# Nanobody substitutions against a DUF2795 domain-containing protein

The target is a DUF2795 domain-containing protein from unclassified Candidatus Melainabacteria.

Target sequence: MGERGPLPGHAYGAAAVASIFKNADFPMSKDDIMQKYGDREIEYTKGNPVKVKDVLSNIPSETFNSPADLEHAFHEKLS

Starting nanobody, numbered sequentially rather than by an antibody scheme: EVQLLESGGGLVQAGDSLRLSCAASGRTDSINVMGWFRQAPGKEREFVAAITWNAGSTYYADSVKGRFTISRDNAKNTVYLQMNSLKPEDTAIYYCAASTQLLGPRRLPEGNFNYWGQGTQVTVSS

The predicted pose of the binder on its target:
């Protein structure tokens, strides 16, 4: 049994979110994420890199406790 | 369902400006991206500009960067295309389009847009 890992230089879905935020210091406020990462593109869906700010701008959460919390927001917006 | 109504097209001289408008009505809360495409005689329809509904990120075709500006008035559910320094090569039918998907900047192919207006003619004479 194995979880599918990303190819070198290519990450999608939850792995793409985790990769972008792997050195971030959680918990983070939405405002801090928007300031530091808002213009970063995450290719959550293959072929459709989107900016973090476009995913999070109307999400009601004020604080994200982990990269997993962010992945849930991406999944909800893009799935 | 969403209805899109374009306005603002016409005949102008090279170097002139025009502003196109696209009013959205119906279930507009489903829209994530709006944009403009154009089709010149004998050519395929091509992407011109897009704006995201939430954060207002803008994207432009290389051929119009610096001359065209897309904007949105959230209160009116209306998207504008300000076209400055028009050239004869800008002559086309301009179509407003909307997508229910959040589309990123890399490629905005027309197949990802769910709703389309009827188009408005822009003619730029030399």
């Amino acid at each position: 049994m194995g979880e599918r890992g990303p190819l070198p230089g290519h990450a999608y879905g939850a792995a793409a979110v985790a990769s972008i935020f792997k050195n971030a210091d959680f918990p983070m406020s939405k405002d801090d994420i928007m300031q530091k990462y808002g213009d970063r593109e995450i290719e959550y869906t293959k072929g459709n890199p989107v900016k973090v700010k476009d995913v999070l701008s109307n999400i009601p959460s004020e604080t994200f406790n982990s990269p997993a919390d962010l992945e849930h927001a991406f999944h909800e917006k893009l799935s | 369902e969403v209805q899109l109504l374009e306005s603002g097209g016409g005949l102008v001289q090279a170097g002139d400006s025009l502003r196109l408008s696209c009013a959205a009505s119906g279930r507009t809360d489903s829209i994530n991206v709006m944009g403009w495409f154009r089709q010149a005689p004998g050519k395929e329809r091509e992407f011109v500009a897009a704006i995201t509904w939430n954060a207002g990120s803008t994207y432009y075709a290389d051929s119009v960067k610096g001359r065209f500006t897309i904007s949105r008035d959230n209160a009116k559910n209306t998207v504008y295309l300000q076209m400055n320094s028009l050239k004869p090569e800008d002559t086309a039918i301009y179509y407003c389009a909307a997508s229910t998907q959040l589309l990123g900047p890399r490629r905005l192919p027309e197949g990802n847009f769910n709703y389309w207006g009827q188009g408005t003619q822009v003619t730029v004479s030399s």

Every structure and outcome here is a computed prediction, and no binding has been measured.

## 1. Candidate S57R

With S57R in CDR2, the nanobody is predicted to bind more weakly than the starting design. The small hydroxyl side chain of Ser57 hydrogen bonds to target Asp54. Arginine could in principle pair with that carboxylate, but the candidate has no reliable placement on the target, suggesting that complementary charge cannot make up for a much longer side chain.

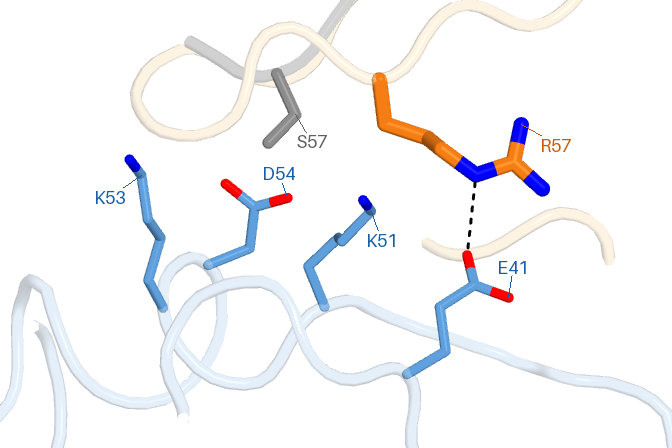
S57R near target Glu41, Lys51, Lys53 and Asp54, with the old side chain gray, the new one orange and target residues blue. These views use one predicted model apiece and draw its polar contacts as dashes; only those that persist from model to model count as bonds in the text.

## 2. Candidate N54I, R106S

Pairing N54I in CDR2 with R106S in CDR3 is expected to reduce affinity. In the starting design, binder Asn54 hydrogen bonds to target Asn58, while Arg106 forms a salt bridge with target Glu43 and rests against Pro49. Isoleucine's side chain cannot hydrogen bond, and serine is short and uncharged. Either loss could explain why the modelled binding mode becomes uncertain.

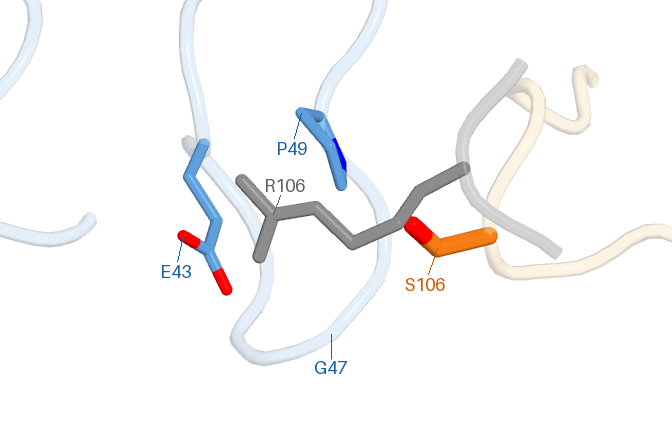
R106S overlaid on the earlier design's pose, with target Glu43, Gly47 and Pro49.

## 3. Candidate N54E, A55T, G56R

The CDR2 substitutions N54E, A55T and G56R are predicted to be damaging, so the starting design remains the current lead. Beside the Asn54 hydrogen bond, binder Ala55 lies against target Lys53 and Asp54, and Gly56 grazes that aspartate. Added bulk and charge may disturb this compact turn, although the resulting complex is too uncertain to show how.

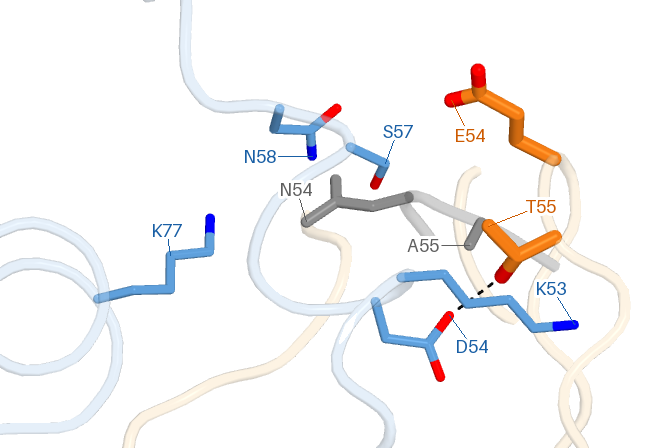
A55T and N54E with target Lys53, Asp54, Ser57, Asn58 and Lys77.

## 4. Candidate N54H, P105R

Combining N54H in CDR2 with P105R in CDR3 is expected to enhance affinity, and both are carried forward. Binder His54 keeps asparagine's hydrogen bond and packing with target Asn58. Where Pro105 only brushes target Glu41 and Pro49, Arg105 packs against both and forms a salt bridge with Glu41, though binder Leu102 loses its packing against target Val50. The new charge pair is a plausible source of the gain, but neither substitution is tested alone.

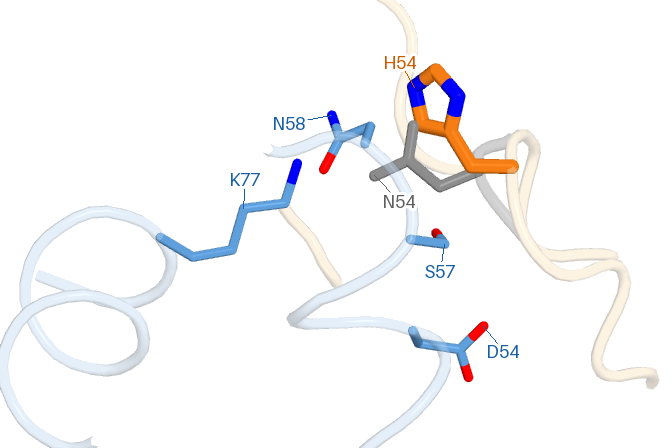
N54H with target Asp54, Ser57, Asn58 and Lys77.

## 5. Candidate L103F

L103F in CDR3 is predicted to be tolerated, performing about as well as the current lead, and is not adopted. Leucine and phenylalanine both make only glancing contact with target Asn48 and Val50. The larger aromatic side chain apparently finds no additional surface to bury.

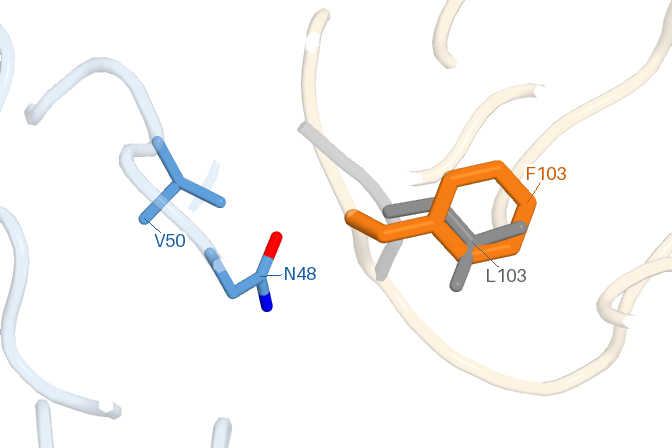
L103F beside target Asn48 and Val50.

## 6. Candidate H54L, S57H, R105N

A candidate carrying H54L and S57H in CDR2 and R105N in CDR3 is predicted to bind far more weakly. Leucine cannot reproduce the His54 hydrogen bond to target Asn58, histidine puts a ring where Ser57 meets target Asp54, and asparagine lacks the charge that pairs with target Glu41. No dependable pose emerges, perhaps because polar contacts in both loops are disturbed together.

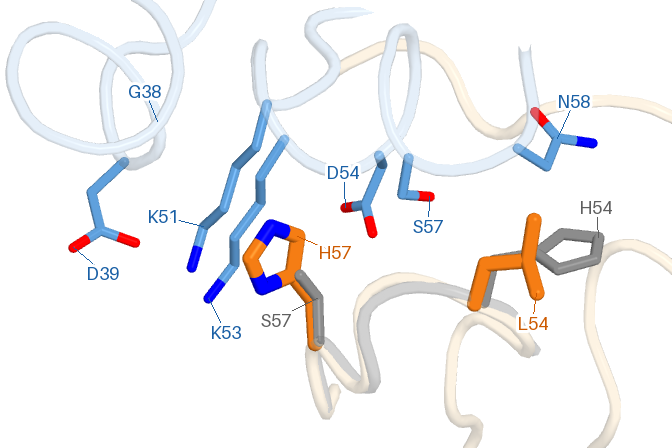
H54L and S57H superimposed on the earlier design's pose, with target residues including Asp39, Lys51, Asp54 and Asn58.

## 7. Candidate H54N, R106P, R107L

The reversion H54N, together with R106P and R107L in CDR3, is expected to reduce affinity. Binder Asn54 still hydrogen bonds to target Asn58. Pro106 keeps the packing against target Pro49 but loses the Glu43 salt bridge. Leu107 still lies against target Gly47 and Asn48 but lacks arginine's hydrogen bond to the Lys46 backbone. Binder Arg105 also stops packing against target Glu41. Nonpolar contact alone therefore seems a poor replacement for the arginines along this target loop.

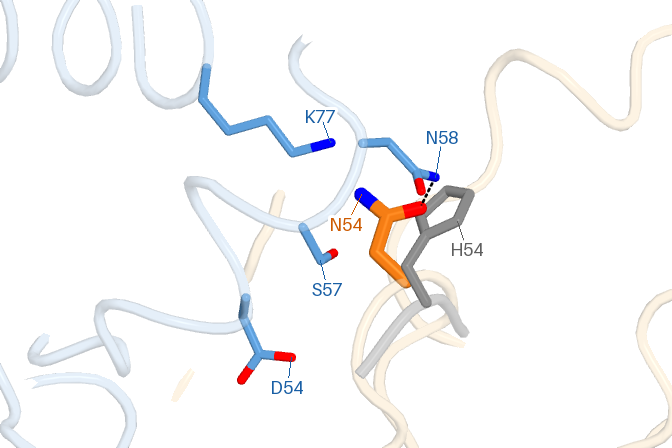
H54N with target Asp54, Ser57, Asn58 and Lys77.

## 8. Candidate N32V, A55L, S57R

N32V in CDR1, with A55L and S57R in CDR2, is predicted to be severely damaging. Valine removes the amide through which Asn32 can hydrogen bond to target Lys77, and the other substitutions put large side chains where small ones meet target Lys53 and Asp54. Crowding is a reasonable guess, but the candidate cannot be positioned with confidence.

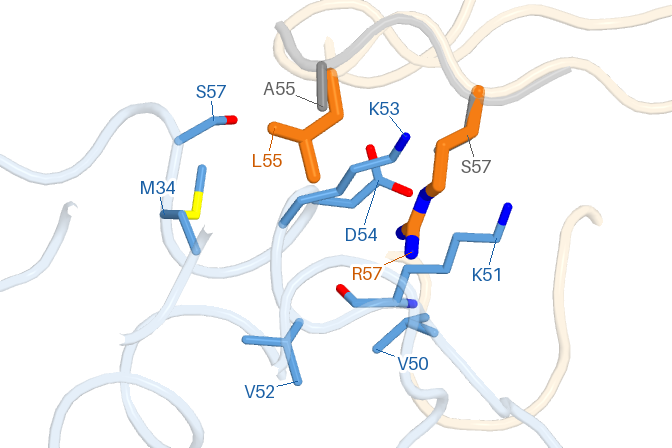
A55L and S57R overlaid on the earlier design's pose, with target residues including Met34, Lys51, Lys53 and Asp54.

## 9. Candidate H54N, G104Y

With H54N in CDR2 and G104Y in CDR3, the nanobody is predicted to bind much more weakly. Its position on the target becomes unclear. Since asparagine at binder position 54 supports the interface in other designs, suspicion falls on Tyr104. Gly104 makes a backbone hydrogen bond to target Asn48, and that close approach may depend on glycine's flexibility and lack of a side chain.

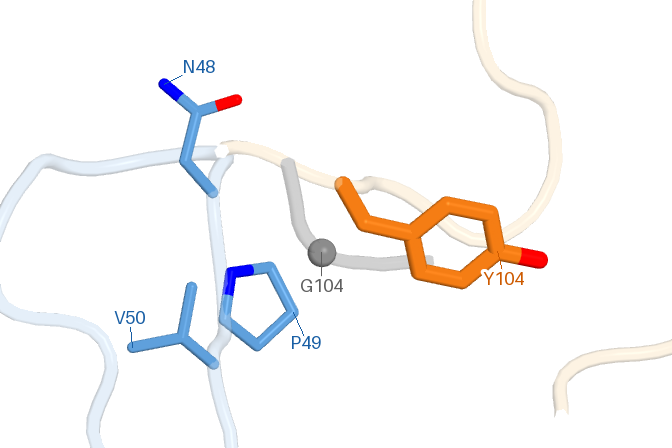
G104Y beside target Asn48, Pro49 and Val50.

## 10. Candidate Y59K

On its own, Y59K in CDR2 is expected to reduce affinity sharply. Tyr59 has only marginal contact with target Asp54, yet the lysine variant has no well-defined binding mode. The contacts do not explain so large an effect; the aromatic ring may help support the nanobody's own loops.

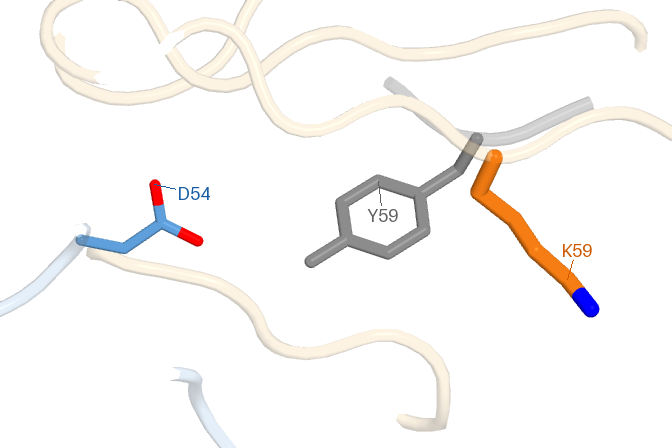
Y59K near target Asp54.

## 11. Candidate N114D

N114D in CDR3 is predicted to be advantageous and joins His54 and Arg105 in the current lead. Neither asparagine nor aspartate makes persistent contact with the target, so the interface offers no direct explanation. The added negative charge might influence the shape of the arginine-rich CDR3.

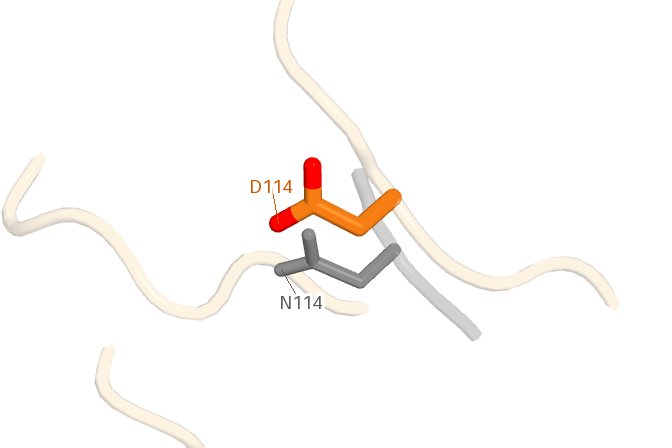
N114D, with no target residue close enough to be drawn.

## 12. Candidate H54Q, S57W, Y59N

Changing CDR2 with H54Q, S57W and Y59N is predicted to be highly damaging. Glutamine could in principle keep a hydrogen bond to target Asn58. However, tryptophan replaces the small hydroxyl that bonds to target Asp54, and Asn59 removes the ring that skims target Lys51 and Asp54. The modelled complex is unreliable, and the single substitutions already tried at binder positions 57 and 59 make either a plausible cause.

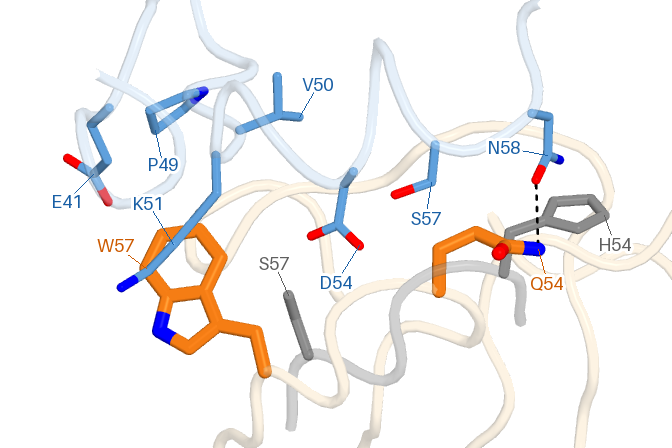
S57W and H54Q with target residues including Glu41, Lys51, Asp54 and Asn58.

## 13. Candidate L103F

Made in the current lead, which now carries Asp114, L103F is expected to reduce affinity. Phe103, like leucine, stays at the fringe of target Asn48 and Val50, while binder Arg105 loses its packing against target Pro49. The ring may shift the loop without adding useful contact of its own.

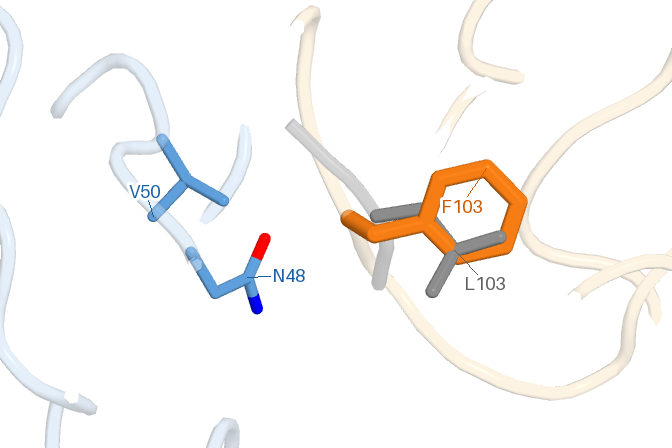
L103F with target Asn48 and Val50.

## 14. Candidate A55P, S57A, G104L

The candidate with A55P and S57A in CDR2 and G104L in CDR3 is predicted to bind far more weakly. Proline constrains the backbone beside target Lys53 and Asp54, Ala57 lacks the hydroxyl that bonds to that aspartate, and Leu104 adds bulk where the binder backbone meets target Asn48. Any of these could contribute, and there is no trustworthy pose to distinguish them.

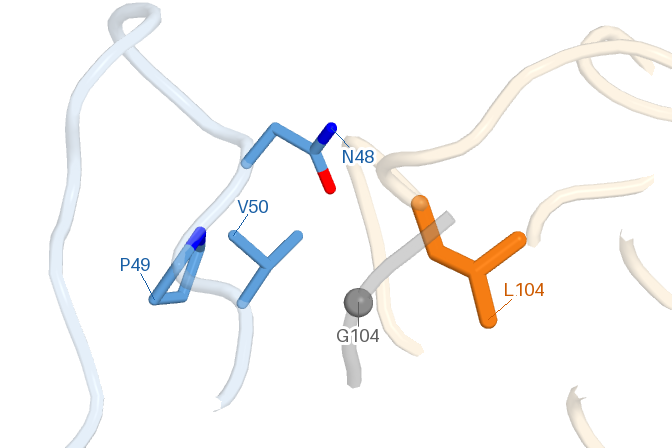
G104L superimposed on the earlier design's pose, with target Asn48, Pro49 and Val50.

## 15. Candidate W53V, L103F, P109R

With W53V in CDR2 and both L103F and P109R in CDR3, the nanobody is predicted to bind much more tightly. All three enter the current lead.

The contacts do not account for this gain. Binder positions 53 and 109 have no lasting contact with the target before or after, Phe103 still only grazes target Asn48 and Val50, and Arg105 again loses its packing against target Pro49. Because L103F alone is neutral or unfavorable, the benefit probably involves Val53, Arg109 or the combination, perhaps through loop conformation.

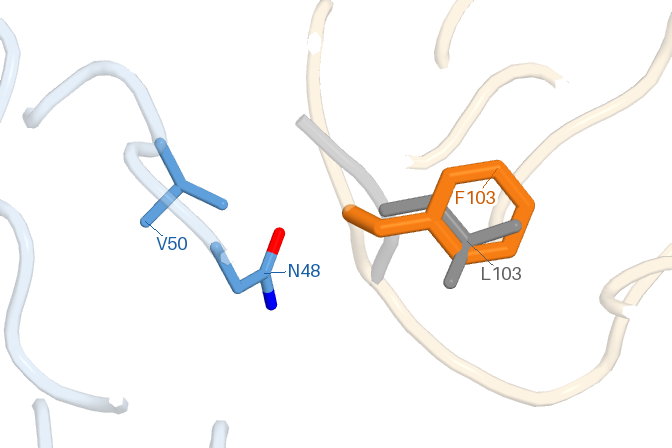
L103F next to target Asn48 and Val50.

## 16. Candidate S57W

S57W alone in CDR2 is expected to reduce affinity greatly. Trp57 packs against target Asp39 and Lys51, and binder Ala55 gains a backbone hydrogen bond to target Asp54, but serine's hydrogen bond to that aspartate disappears. The new contacts apparently cannot replace a small, well-placed hydroxyl, a reading consistent with every other replacement of binder Ser57.

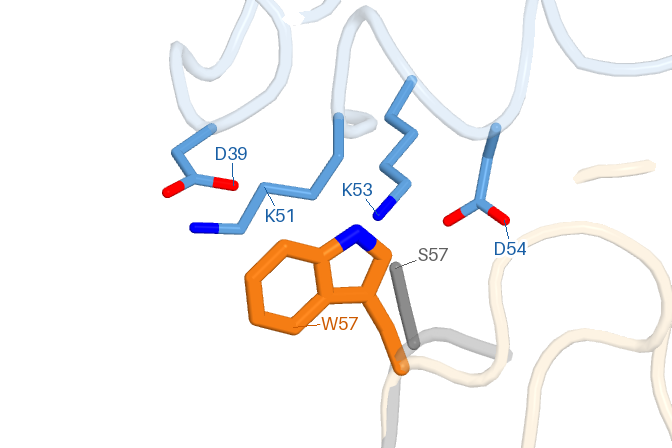
S57W with target Asp39, Lys51, Lys53 and Asp54.

## 17. Candidate N32D, A55N, R107K

Together, N32D in CDR1, A55N in CDR2 and R107K in CDR3 are predicted to be strongly damaging, and the current lead stands. Asp32 could in principle pair with target Lys77, but Asn55 enlarges a residue lying against target Lys53 and Asp54. Lys107 keeps the charge of Arg107, yet may not reproduce its hydrogen bonding to the backbone of target Lys46 and Gly47 or its packing against Asn48. With the binding geometry unresolved, these explanations remain tentative.

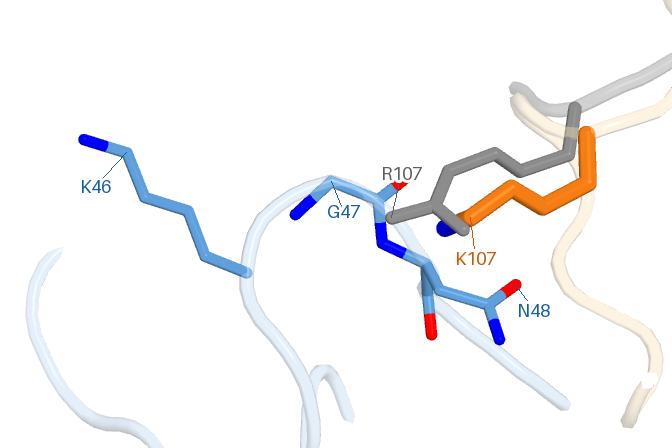
R107K overlaid on the earlier design's pose, with target Lys46, Gly47 and Asn48.

## The final design and what the target favors

The best design is candidate 15, which carries W53V, N54H, L103F, P105R, P109R and N114D. It is predicted to bind much more tightly than the starting nanobody, with a confidently modelled interface.

Final sequence: EVQLLESGGGLVQAGDSLRLSCAASGRTDSINVMGWFRQAPGKEREFVAAITVHAGSTYYADSVKGRFTISRDNAKNTVYLQMNSLKPEDTAIYYCAASTQLFGRRRLREGNFDYWGQGTQVTVSS

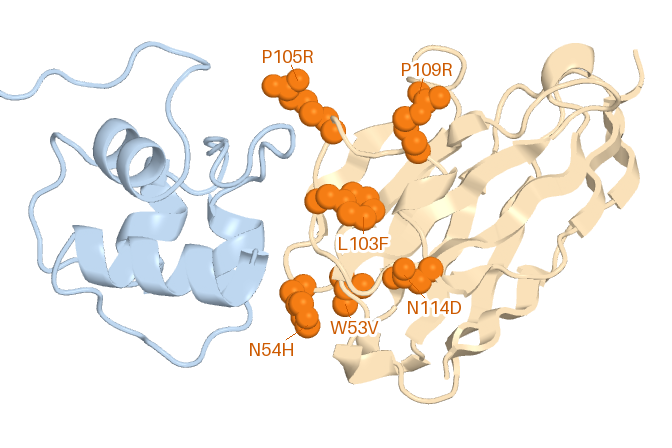
The whole final complex, with the target pale blue, the binder pale orange and side chains that differ from the start as orange spheres.

Against the target helix bearing Lys53 and Asp54, the predictions favor small CDR2 side chains: Thr52 and Ser57 hydrogen bond to the aspartate, and Ala55 packs closely. Binder position 54 suits a polar residue, histidine or asparagine, that bonds to target Asn58. In CDR1, Asn32 provides a polar partner for target Lys77.

In CDR3, Leu102, which is never varied, packs against target Asp54, Val55, Lys77 and Leu78, and both it and Gly104 make backbone hydrogen bonds to target Asn48. The predictions favor arginines along the target's loop, with Arg105 pairing with target Glu41, Arg106 with target Glu43, and Arg107 bonding to the target backbone at Lys46 and Gly47. Binder Asp114 and the combination of Val53, Phe103 and Arg109 are also favored, despite little or no direct contact.

The predictions argue most directly against a bulky residue at binder position 57 and against lysine in place of Tyr59. Enlarging Ala55 or Gly104, or removing the arginines at 105 to 107, also appears unfavorable, although that evidence comes only from combined substitutions.